An arginine that follows two glutamates and a histidine gives one patch of a bacterial HIRAN domain-containing protein a distinctive mix of charges. This protein was the target for a nanobody that was altered one substitution at a time. The structures and binding effects described here all came from computation, and none was measured.

Target sequence: MSHEIIPVSPELLALIGTEGINALGLPKREIFLLDIVVAGTSFCPIVQELYPTLLPDTVLRMVRQPPNEHDENAIAIYYEEHRIGYVPQELNLVISRLMDAGKEFYARVVQVKKIHEWVRISAKLFMIE

Starting nanobody: EVQLVESGGGLVQPGGSLRLSCAASGFDFKYYEMSWVRQAPGKGLEWVSYIDPLGGITNYADSVKGRFTISRDNSKNTLYLQMNSLRAEDTASYYCARTVGFPGPASVWGQGTLVTVSS

Co-folded model of the target and the binder:
Amino acid sequence: MSHEIIPVSPELLALIGTEGINALGLPKREIFLLDIVVAGTSFCPIVQELYPTLLPDTVLRMVRQPPNEHDENAIAIYYEEHRIGYVPQELNLVISRLMDAGKEFYARVVQVKKIHEWVRISAKLFMIE
Amino acid sequence: EVQLVESGGGLVQPGGSLRLSCAASGFDFKYYEMSWVRQAPGKGLEWVSYIDPLGGITNYADSVKGRFTISRDNSKNTLYLQMNSLRAEDTASYYCARTVGFPGPASVWGQGTLVTVSS
Repeated sequence: MSHEIIPVSPELLALIGTEGINALGLPKREIFLLDIVVAGTSFCPIVQELYPTLLPDTVLRMVRQPPNEHDENAIAIYYEEHRIGYVPQELNLVISRLMDAGKEFYARVVQVKKIHEWVRISAKLFMIE
Repeated sequence: EVQLVESGGGLVQPGGSLRLSCAASGFDFKYYEMSWVRQAPGKGLEWVSYIDPLGGITNYADSVKGRFTISRDNSKNTLYLQMNSLRAEDTASYYCARTVGFPGPASVWGQGTLVTVSS
């Protein structure tokens, strides 16, 4: 996979550089941020059993993890009780800082493909405002 | 039916070592993250250590880093905690827990095993 410039939604850019849209008392909303391929699925053995149940639009939880020797900004992705992988390390700096600041995030499955032994899970990431 | 049973606790001198074991049954152990949690007498719960399903990712409380080692043997459905250079403040009941994330909720708890570090 080539190194692409990371697509950042206009809403994420606005959020980094501004405050308080909610100063008007508007209801919560979901803000699309970016598409990812879930990293590290090979380290999550349940994925080999689980992948047929990960249909499009399946909701995935995003869980901020304490710094570890591999990634100080780690964000794990869960289906129910099971970790299925991570937000790719190269994409997780801003999201992890927003999570540390109390913002809530989740993901939705776009597509799951099994390519030989690899289960490739594409997902969209959302922030809840 | 889902059970975690700890063993290996006991009395040990400061500077000593002890290995705790946790036998899991009633669920497919190799798919779950696991943690050790401890409770010193009269104190609240303190998370001690975490290990992912394959054992490739571990994490430790600062108070035990470099002294304790978490490991697992998925072929035996067993979680371990190797405790070295034990100190009086390590005295606690140690619990094996099936957790979601870290820090995170435990869905299953063991009954605990007591470790006493005393001269």

Residues are numbered sequentially along each chain, not by an antibody scheme. Each step was compared with the parent sequence, the best design up to that point. The starting nanobody could not be placed on the target with confidence.

The first step, Y32I in CDR1, was predicted to be deleterious. It traded an aromatic ring for a branched aliphatic side chain, but neither version had a dependable pose, so no contact could explain the result.

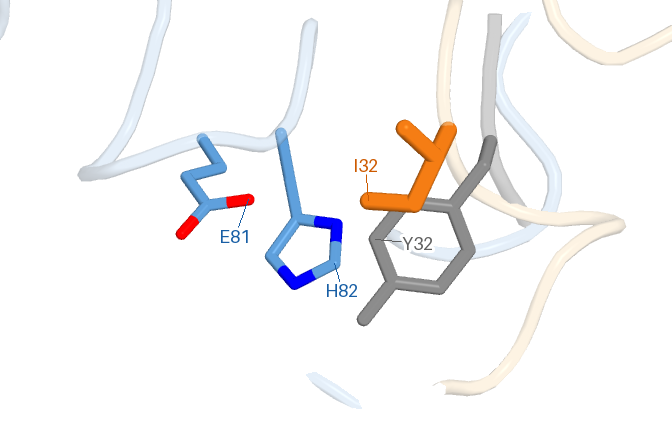
Y32I with target Glu81 and His82; close-ups show the old side chain in gray, the new one in orange and target residues in blue. These views use one predicted model apiece and draw its polar contacts as dashes; the text counts only contacts that most of the models share.

Y32E also ranked lower than the parent sequence. With a negative charge in place of the ring, the binding mode remained unresolved.

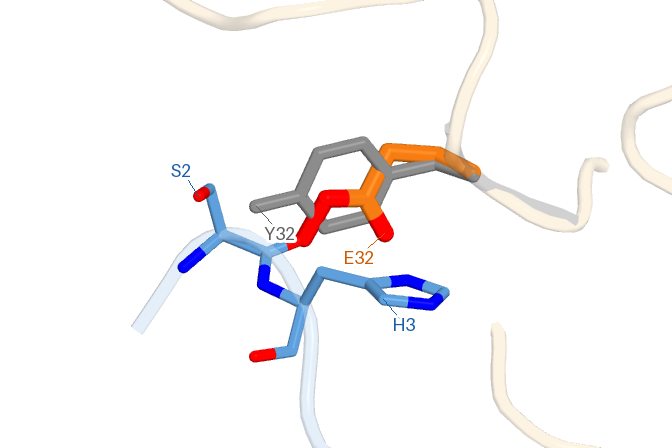
Y32E with target Ser2 and His3, the old binder laid onto the new pose.

At the neighboring CDR1 position, the predicted effect of Y31V was negative. Valine offers much less surface than tyrosine, though the uncertain placement left it unclear whether that mattered.

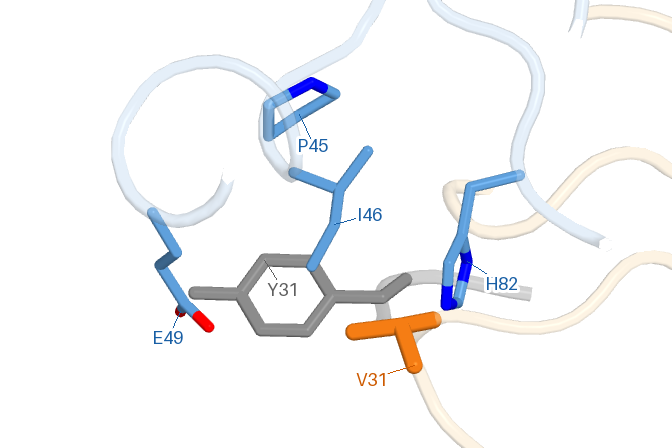
Y31V with target Pro45, Ile46, Glu49 and His82.

R98E, in CDR3, was inferior by the score. It reversed a charge at the base of the loop, and no reliable contacts could be assigned before or after.

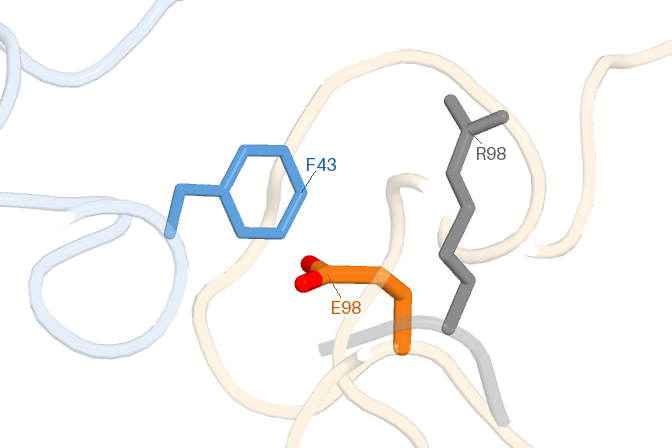
R98E with target Phe43, the old binder laid onto the new pose.

Y32T ranked lower. Small, polar threonine left the pose as uncertain as isoleucine and glutamate had, and the nanobody kept Tyr32.

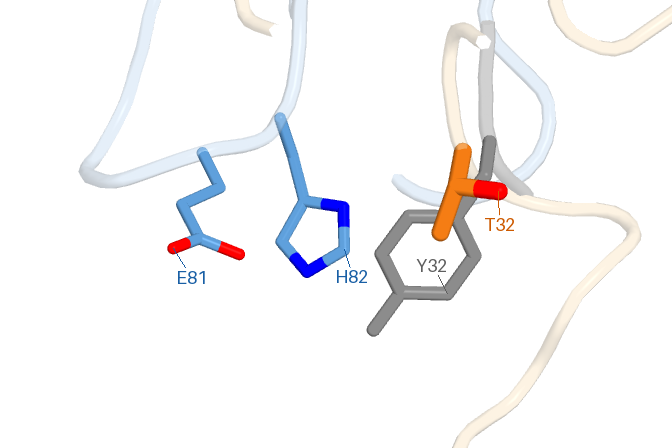
Y32T with target Glu81 and His82.

V100R, in CDR3, was predicted to be deleterious. Replacing a compact hydrophobic side chain with a long cationic one produced no credible docking, and the starting nanobody remained the parent sequence.

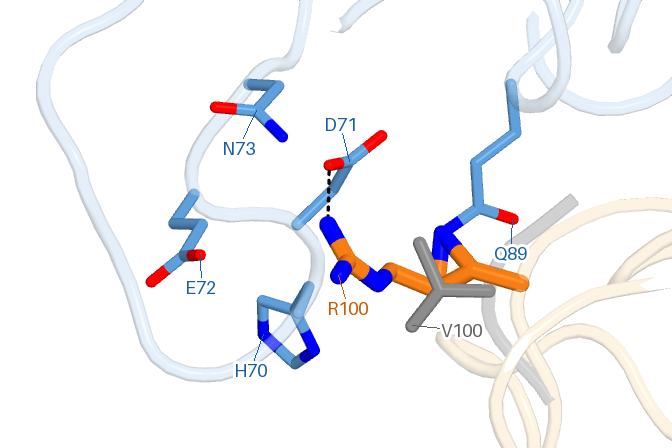
V100R with target His70, Asp71, Glu72, Asn73 and Gln89, the old binder laid onto the new pose.

Y31W was predicted to be beneficial. Where the tyrosine design had no settled position, the nanobody's Trp31 now lay against the target's helical residues Pro45 and Ile46 and made a backbone hydrogen bond to its His82. The broad indole ring probably covered this nonpolar patch better than tyrosine, a reading that also fits the decline with the smaller valine. Y31W was carried forward, and its pose gave later steps a set of contacts to compare.

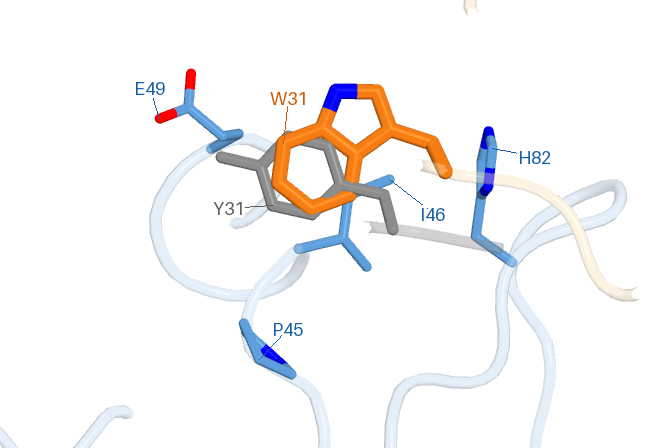
Y31W with target Pro45, Ile46, Glu49 and His82.

For E33L, in CDR1, the predicted effect was strongly negative. In the parent sequence, Glu33 formed a salt bridge with the target's Arg83, and both packed against and hydrogen-bonded to its Tyr78. Leucine can pack but cannot supply either polar interaction, which may be why the model no longer settled on a pose.

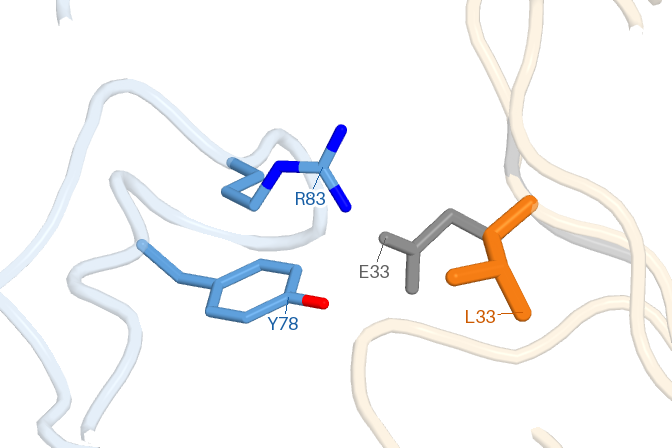
E33L with target Tyr78 and Arg83, the variant laid onto the earlier design's pose.

R98K ranked lower. The nanobody's Arg98 had made a salt bridge with Glu81 in a target loop, whereas the lysine variant could not be placed reliably. Since lysine keeps the positive charge, arginine's longer reach and flat, multiple-donor guanidinium group may have mattered too.

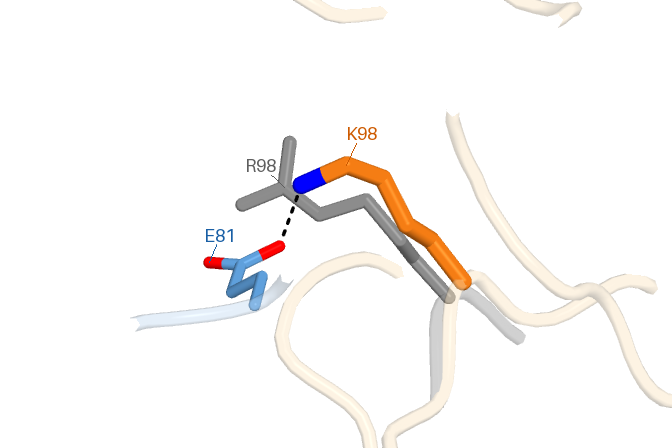
R98K with target Glu81.

In CDR2, L54K was inferior by the score. Leu54 had rested on the target's Pro45, beside Trp31, and with lysine the pose became uncertain. A flexible, charged side chain was plausibly a poorer cover for the nonpolar proline ring.

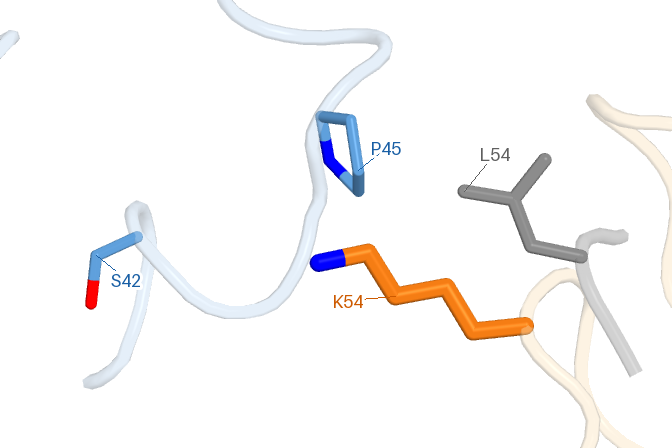
L54K with target Ser42 and Pro45.

E33M was predicted to be strongly deleterious. Methionine is unbranched like glutamate, but it has no carboxylate to offer the target's Tyr78 and Arg83, and confidence in the pose was again lost. Together with the leucine result, this suggested that hydrophobic packing could not replace the polar interactions at position 33.

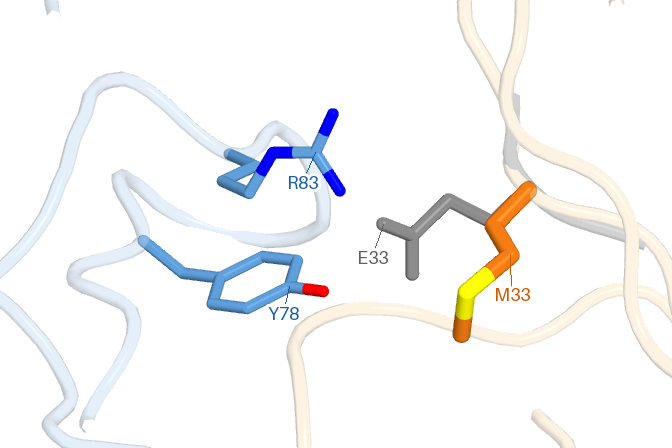
E33M with target Tyr78 and Arg83, the variant laid onto the earlier design's pose.

V100R, now made alongside Trp31, ranked far lower than the parent sequence. Val100 had nestled against the target's Tyr78 and Glu81, while the arginine variant had no trustworthy placement. The nearby glutamate might seem to invite a positive charge, but arginine was probably too bulky here and may have been repelled by the target's Arg61.

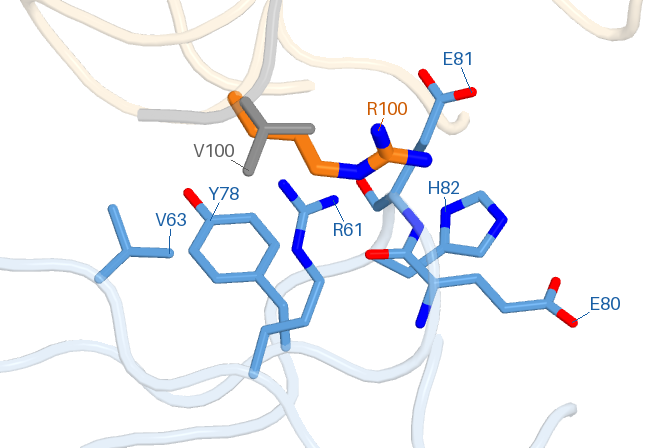
V100R with target Arg61, Val63, Tyr78, Glu80, Glu81 and His82, the variant laid onto the earlier design's pose.

Y32R had a negative predicted effect. The nanobody's Tyr32 had lain across the target's Glu81 and His82, and arginine left the docking in doubt. All four replacements tried here removed the aromatic ring and ranked lower, which suggested that its flat surface was useful.

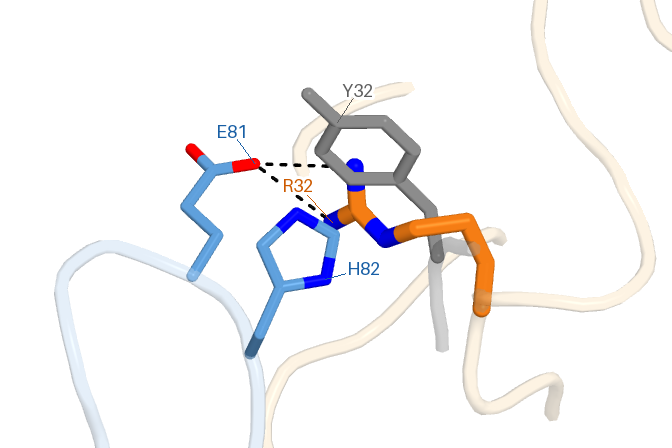
Y32R with target Glu81 and His82.

P105E, in CDR3, was superior by the score. Pro105 had only grazed Arg61 on a target strand, whereas Glu105 formed a salt bridge with it. The gain likely came from giving that positive charge a partner, although removing a proline can also loosen a loop. The parent sequence became Y31W+P105E.

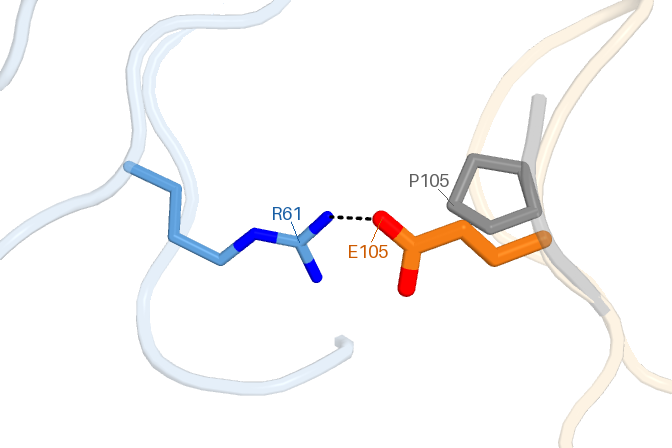
P105E with target Arg61.

The predicted effect of P53D, in CDR2, was positive. Pro53 had made no consistent contact with the target, and Asp53 only brushed its Arg83. So marginal a contact did not fully explain the gain, though extra negative charge near the arginine may have helped. This substitution was also kept.

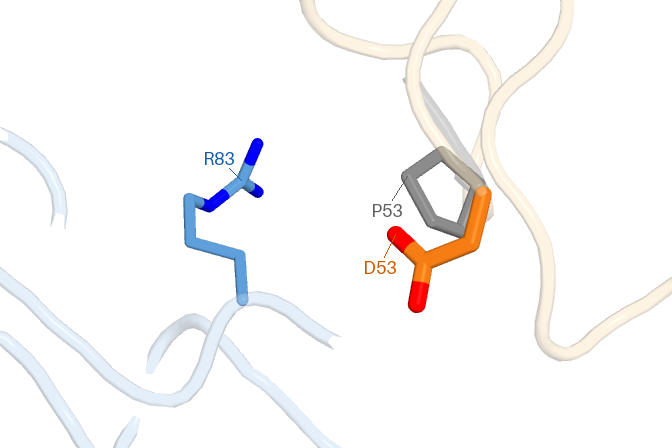
P53D with target Arg83.

N59E, also in CDR2, ranked lower and was not retained. Both asparagine and glutamate leaned on Pro66 in a target loop, so the contacts did not account for the difference. Unlike Glu105, this acid gained no salt bridge.

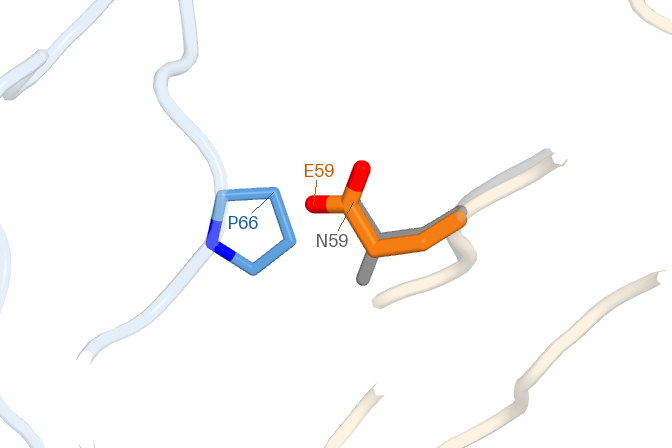
N59E with target Pro66.

The best design overall was Y31W+P53D+P105E, which ranked far higher than the starting nanobody. Its predicted interface was of moderate confidence.

Final nanobody: EVQLVESGGGLVQPGGSLRLSCAASGFDFKWYEMSWVRQAPGKGLEWVSYIDDLGGITNYADSVKGRFTISRDNSKNTLYLQMNSLRAEDTASYYCARTVGFPGEASVWGQGTLVTVSS

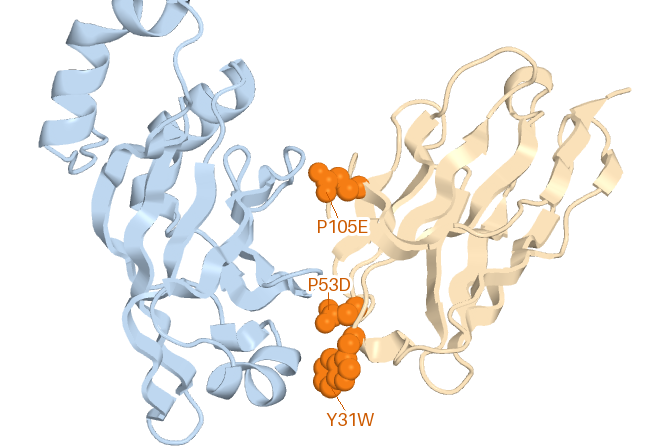
The final complex, with the target in pale blue, the nanobody in pale orange and side chains that differ from the start as orange spheres.

For this target, the predictions favored nonpolar packing surrounded by well-matched charges. In the final model, the nanobody's Trp31 covered the target's Pro45, Ile46 and Glu49, and Leu54 shared Pro45, so a large aromatic at 31 and a hydrophobic residue at 54 were preferred. Aromatic Tyr32 lay on the target's Glu81 and His82, while compact Val100 fitted against its Arg61, Tyr78 and Glu81. Asn59 and Phe102 of the nanobody rested on the target's Pro66.

The target's arginines were best met by acids: Glu33 and Asp52 paired with Arg83, with Asp53 nearby, and Glu105 paired with Arg61. The target's Glu81 took a salt bridge from Arg98 and a hydrogen bond from Ser107. Positions 52, 102 and 107 were never varied, so their roles rested on modelled contacts alone.

The predictions argued most strongly against hydrophobic replacements for Glu33 and against arginine at 100. They also disfavored shrinking residue 31, removing the ring at 32, exchanging Arg98 even for lysine, and placing lysine at 54 or glutamate at 59. Added charge was favored only where it was negative and lay beside a target arginine.